# Reshaping a nanobody against a Campylobacterota nucleotidyltransferase

The target was a nucleotidyltransferase from Campylobacterota, or possibly one domain of it: MINSNEIILKLKELRPIYEKEGMKLIGIFGSFAKNSATENSDIDILYELDTKKFYERNEGFKSFLRIKEIKEELKNIFKRDIDLCAKSGLSNTGEKYILGNTIYV

The starting binder was this nanobody: EVQLVESGGGLVQPGGSLTLSCAASGFTIRTSEMAWYRQAPGKKRELVAYINILGGASYMKSVKGRFTISRDNAKNSVYLQMNSLRAEDTAVYYCAALDLARVRDYWGQGTLVTVSS

Co-folded model of the target and the binder:
Amino acid sequence: MINSNEIILKLKELRPIYEKEGMKLIGIFGSFAKNSATENSDIDILYELDTKKFYERNEGFKSFLRIKEIKEELKNIFKRDIDLCAKSGLSNTGEKYILGNTIYV
Amino acid sequence: EVQLVESGGGLVQPGGSLTLSCAASGFTIRTSEMAWYRQAPGKKRELVAYINILGGASYMKSVKGRFTISRDNAKNSVYLQMNSLRAEDTAVYYCAALDLARVRDYWGQGTLVTVSS
Repeated sequence: MINSNEIILKLKELRPIYEKEGMKLIGIFGSFAKNSATENSDIDILYELDTKKFYERNEGFKSFLRIKEIKEELKNIFKRDIDLCAKSGLSNTGEKYILGNTIYV
Repeated sequence: EVQLVESGGGLVQPGGSLTLSCAASGFTIRTSEMAWYRQAPGKKRELVAYINILGGASYMKSVKGRFTISRDNAKNSVYLQMNSLRAEDTAVYYCAALDLARVRDYWGQGTLVTVSS
């Protein structure tokens, strides 16, 4: 079973690729970050979007579709389901909990 | 729990105006592209207007110049100002959120707009 260290190393490789189109990979949270993942666990990935840069390539509904494509790309790389969560979309309570339990890329 | 609640629908005469509101809870619209769709009886649901995260708006051809979409991130709400209403604008109007932060789409229950003499 893939572990959190292997996930982070791979995300570090991918980071400059996605950052060029405006998606910053921040880290992982959830069961893999807490060392409680099972064979059926999703990989929970925290990211942030440079919205202006992302819209330069992916206008309107294309932006939503591109993020869905990225999620599928990551699923194919890691061979398991991916849950993407933007840092800027977190509530104050969620931000405290999620960021406190994140392993950073 | 995520909710989108539309309001402001009703009966209006041709040439009249209505303002639709959509209040979001359980998530922030700040990271969502927002849209209004409509569905007339016996027809497919169609995109009416959308507004991106930066405030850029787009409209279907038949409503351009008559309808205005706007967002108020502080109130977590989206609006559709409908002017110069016509009979063919009669439909149930749905608010939709394309939340980039969670990669999820959310839909409201709809509000009925009837344009009739």

We'll number each chain sequentially, without an antibody scheme. At the site, the target's helices presented Y55, F61, I67 and K68, with F64 in a loop and Y47, L84 and A86 on strands. The nanobody's CDR2 covered target Y55 and F61, while CDR3 reached across to hydrogen-bond with the strands. Every structure and binding effect here was computed rather than measured, and any of them may be mistaken.

## The edges of the site and the CDR2 tip

The first step, D105E in CDR3, was predicted to be harmless but no help. The aspartate had only grazed target F64, whereas the longer glutamate rested against it and formed a salt bridge with target K68. Binder E33 and Y50 also gained hydrogen bonds to target S63. These additions brought no clear advantage, and D105 stayed.

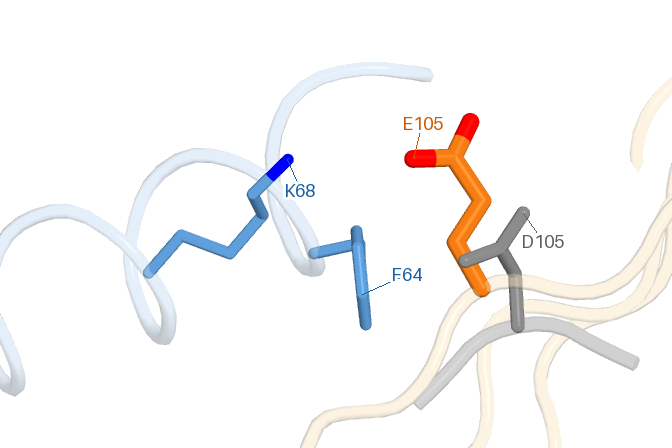
D105E beside target F64 and K68, with the old side chain gray, the new one orange and target residues blue. Here and below, any dashes link polar atoms that lie close in one sampled model; a bond that most other predictions lack is treated as absent in the text.

Next came T31Y in CDR1, which was superior by the score. Threonine had touched target S88, and the larger tyrosine reached A86 as well. That broader coverage may have outweighed the loss of binder R30's hydrogen bond to the target's S88 backbone. This became the best design so far.

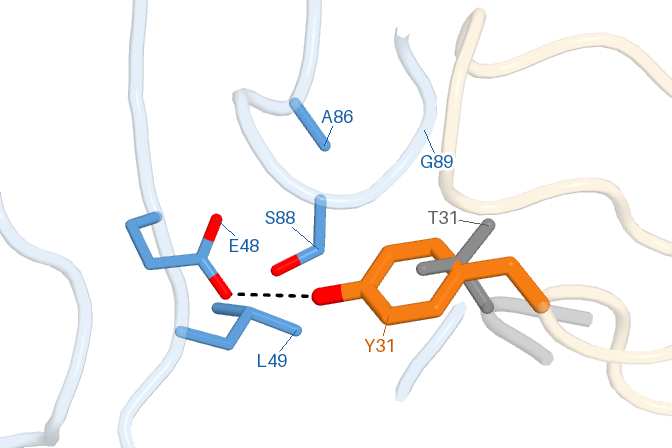
T31Y with target E48, L49, A86, S88 and G89.

With L54F, the nanobody was predicted to bind far more weakly. This CDR2 leucine had lain against target Y55, and with phenylalanine the complex could not be modelled reliably. Perhaps the rigid ring needed more room than was available. Leucine remained.

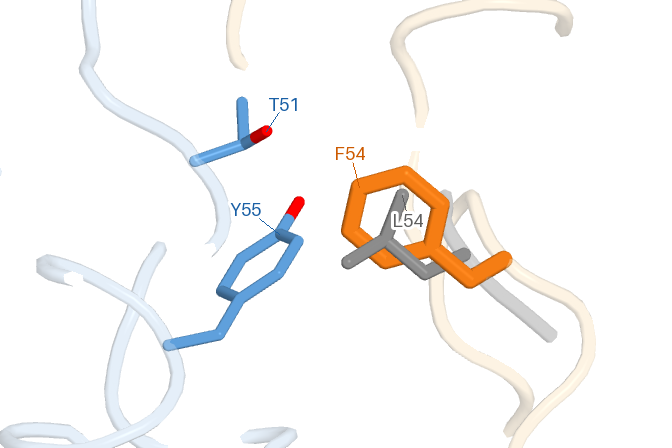
L54F with target T51 and Y55.

D105V was inferior by the score and was dropped. Both aspartate and valine leaned on target F64, so that contact didn't explain the decline. Since glutamate had been tolerated, an acid may simply have suited the neighborhood of the target's positively charged K68.

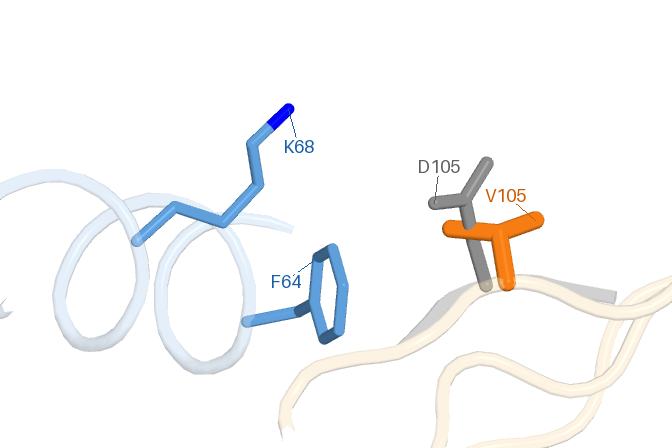
D105V near target F64 and K68.

## CDR3 along the strands

The pair Y31I/V103Y was predicted to be very harmful. Binder Y31 had covered target A86 and S88, while V103 nestled among target Y47, I67, K68 and L84. The variant had no dependable placement. Crowding at 103 was plausible, but neither substitution was tested alone, and neither was kept.

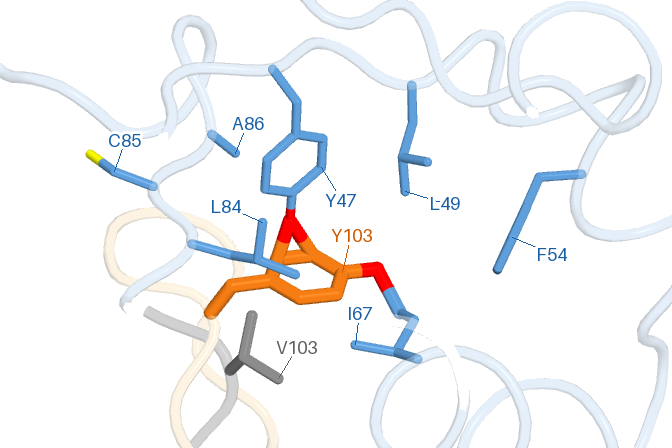
V103Y among target residues including Y47, I67 and L84.

A101G left the design about level by the score. Removing the methyl group cost a contact with target G89, but the backbone-to-backbone hydrogen bond with target A86 survived. The main chain seemed to matter more here than the side chain. The best design so far kept alanine.

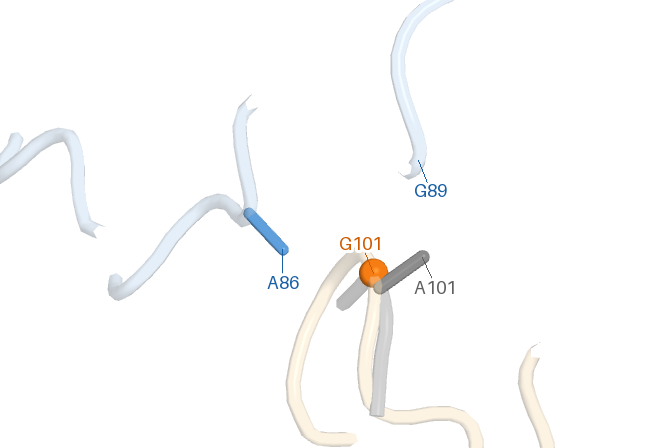
A101G with target A86 and G89.

## CDR2 across target Y55, G60 and F61

Much weaker binding was predicted for I53R, which was discarded. Isoleucine had pressed against target Y55 while its backbone hydrogen-bonded to the same residue. With arginine, no trustworthy arrangement emerged. A long, charged side chain was probably a poor replacement for a compact hydrophobic one beside that ring.

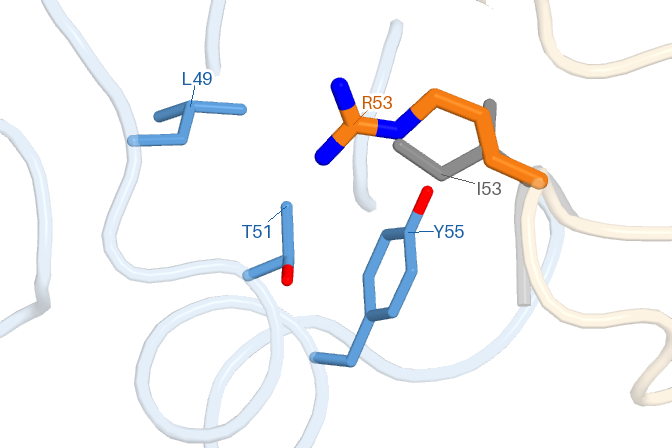
I53R laid onto the earlier design's pose, with target L49, T51 and Y55.

S58R/D99I was far inferior by the score and went no further. Binder S58 in CDR2 had only brushed target G60, as D99 in CDR3 had brushed target F64. The variant could not be placed with confidence, and such faint contacts didn't reveal which substitution was responsible.

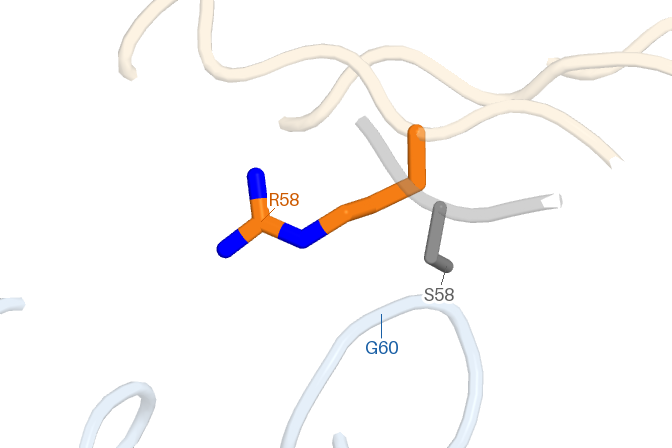
S58R next to target G60.

The next step, N52S, was predicted to do substantial harm. Asparagine had sat against target Y55, but the shorter serine found no lasting contact, and neighboring binder I53 lost its backbone hydrogen bond to that tyrosine. N52, which was retained, may therefore have helped shape the loop as well as touching the target.

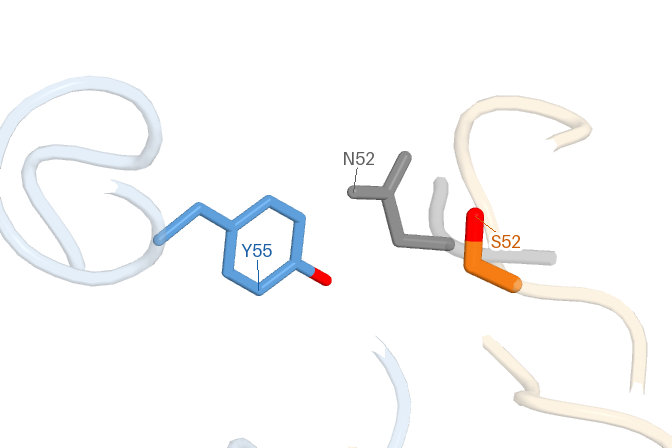
N52S beside target Y55.

For Y50F, predicted binding hardly changed. Without the hydroxyl, the hydrogen bond to the target's G60 backbone disappeared, along with the packing there, yet the ring still met target F61. This suggested that the aromatic contact was the useful part. Tyrosine stayed in place.

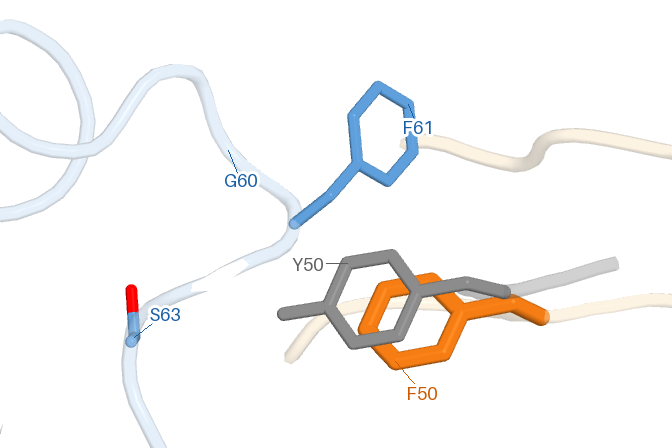
Y50F with target G60, F61 and S63.

## CDR1, CDR3 and target F64

Y31T/D99S was predicted to bind more tightly and became the best design so far. Neither new residue held a steady contact, so tyrosine's packing on target A86 and S88 was gone, as was aspartate's faint touch on F64. Elsewhere, binder E33, A35 and Y37 gathered against target F64, with Y37 leaving F61, while binder Y50 and I53 lost hydrogen bonds.

Because position 31 was threonine again, this design differed from the start only by D99S. The gain over the start thus belonged to serine, perhaps acting indirectly by letting the binder settle around target F64. Whether the reversion itself helped was untested.

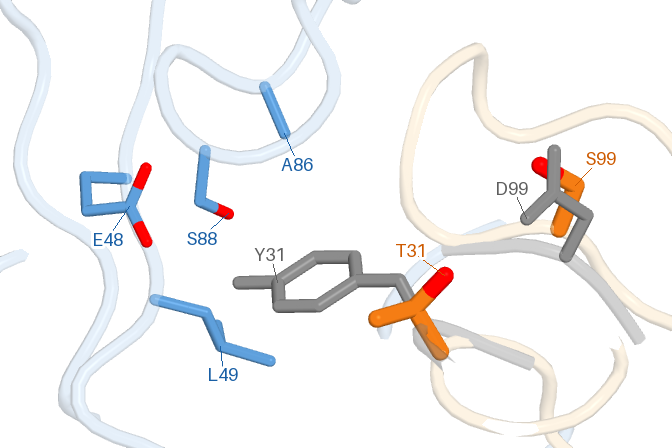
Y31T/D99S with target E48, L49, A86 and S88.

On that background, L98D was markedly inferior by the score and was rejected. The CDR3 leucine had lain against target F64 and K68, and aspartate left the binding geometry uncertain. An acid near a lysine might sound attractive, but losing hydrophobic surface and partly burying a charge probably cost more.

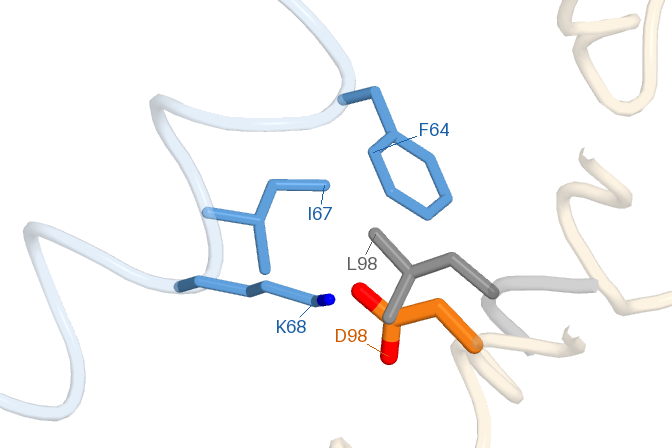
L98D with target F64, I67 and K68.

## The CDR2 tip beside target T51 and Y55

L54F was tried in this newer setting and was again predicted to be very harmful. Leucine now touched both target T51 and Y55, while phenylalanine yielded no convincing complex. The repetition supported the idea of a shape restriction, and L54 stayed.

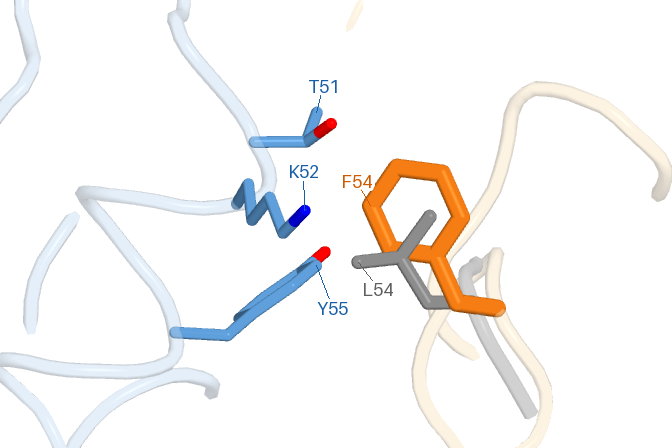
L54F superimposed on the earlier design's pose, with target T51, K52 and Y55.

The N52T variant was predicted to bind much more weakly and was set aside. Asparagine's contact with target Y55 gave way to an unresolved placement. Both serine and threonine had now fared badly, suggesting that polarity alone could not replace the amide's reach and geometry.

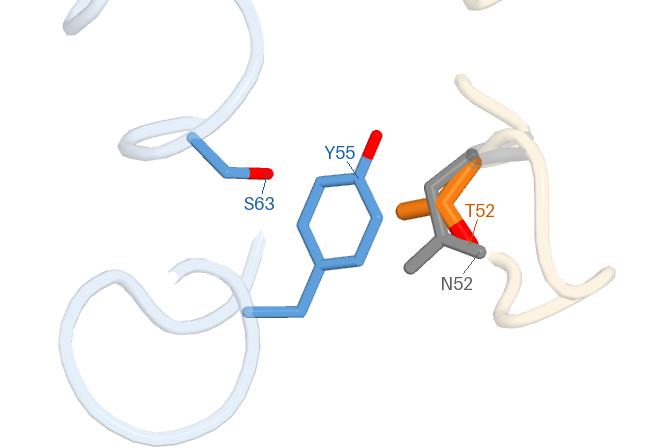
N52T laid onto the earlier design's pose, with target Y55 and S63.

## Around target I67 and K68

D105E came up again, and this time it was predicted to be helpful, so it joined the best design so far. Aspartate already formed a salt bridge with target K68, and glutamate preserved it, leaving no new contact to explain the gain. Its extra length may have suited the interface with S99, though it had offered nothing with D99.

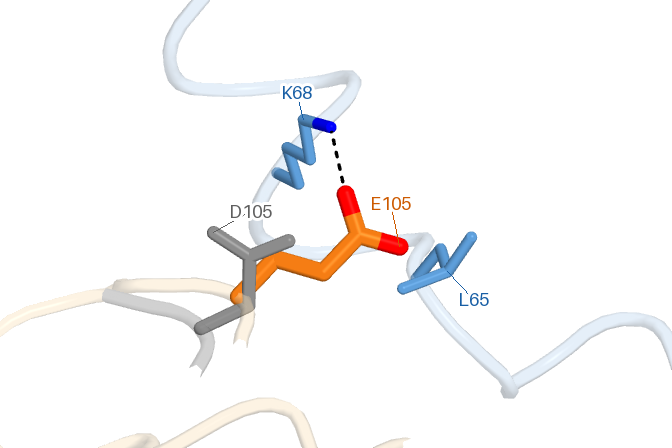
D105E with target L65 and K68.

By the score, E33D/L98D was far inferior, and it was not adopted. In CDR1, D33 kept the hydrogen bond and packing with target Y55 but lost F64, as did binder A35 and Y37. Position 98 traded target L65 and K68 for F64. L98D alone had been very damaging earlier, so it may have sufficed here, and the effect of E33D remained unknown.

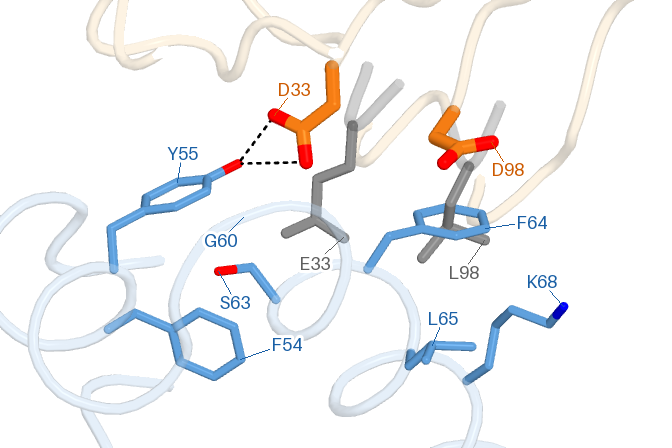
E33D/L98D among target residues including Y55, F64, L65 and K68.

L100E brought a prediction of much weaker binding, and leucine was kept. This CDR3 residue had hydrogen-bonded through its backbone to target Y47 and rested against I67. With glutamate, the nanobody found no reliable position, plausibly because a carboxylate was unwelcome on that hydrophobic surface.

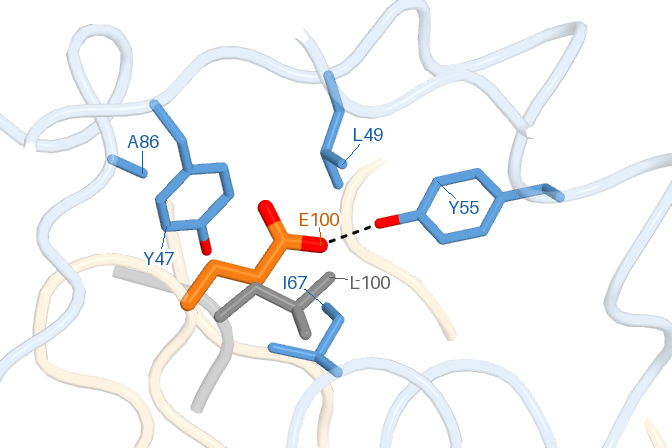
L100E with target Y47, L49, Y55, I67 and A86.

## The whole interface

The best design overall carried D99S/D105E, had a confidently predicted interface and was far superior to the start by the score: EVQLVESGGGLVQPGGSLTLSCAASGFTIRTSEMAWYRQAPGKKRELVAYINILGGASYMKSVKGRFTISRDNAKNSVYLQMNSLRAEDTAVYYCAALSLARVREYWGQGTLVTVSS

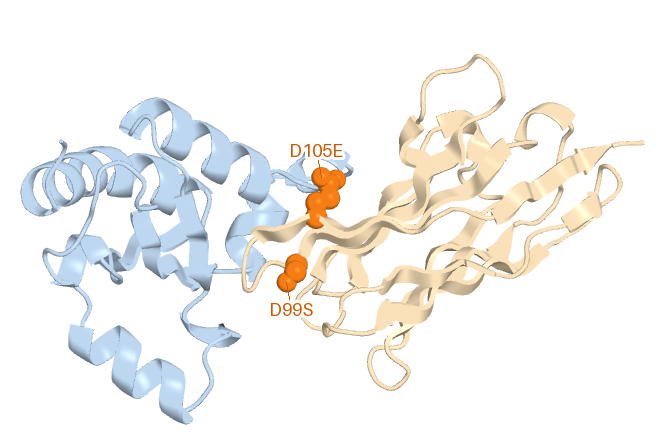
The final complex, with the target pale blue, the binder pale orange and the side chains changed by D99S/D105E as orange spheres.

So what did this target want? Around its Y55, the predictions favored binder N52 with aliphatic I53 and L54, accompanied by a hydrogen bond from E33. Target F61 and F64 were covered by a largely hydrophobic face that included binder A35, Y37, L47 and an aromatic ring at 50, whose hydroxyl appeared dispensable when tested.

In CDR3, the favored design had hydrophobic L98, L100 and V103 around target I67 and K68, with backbone hydrogen bonds from binder 100 and 101 to target Y47 and A86. Salt bridges joined binder R102 to target D83 and binder E105 to target K68. The predictions preferred serine to aspartate at 99 and, with that serine present, glutamate at 105.

They argued against charge at binder 53, 98 or 100, phenylalanine at 54, serine or threonine at 52, and valine at 105. Overall, they favored preserving the snug hydrophobic contacts and making modest polar changes beside them.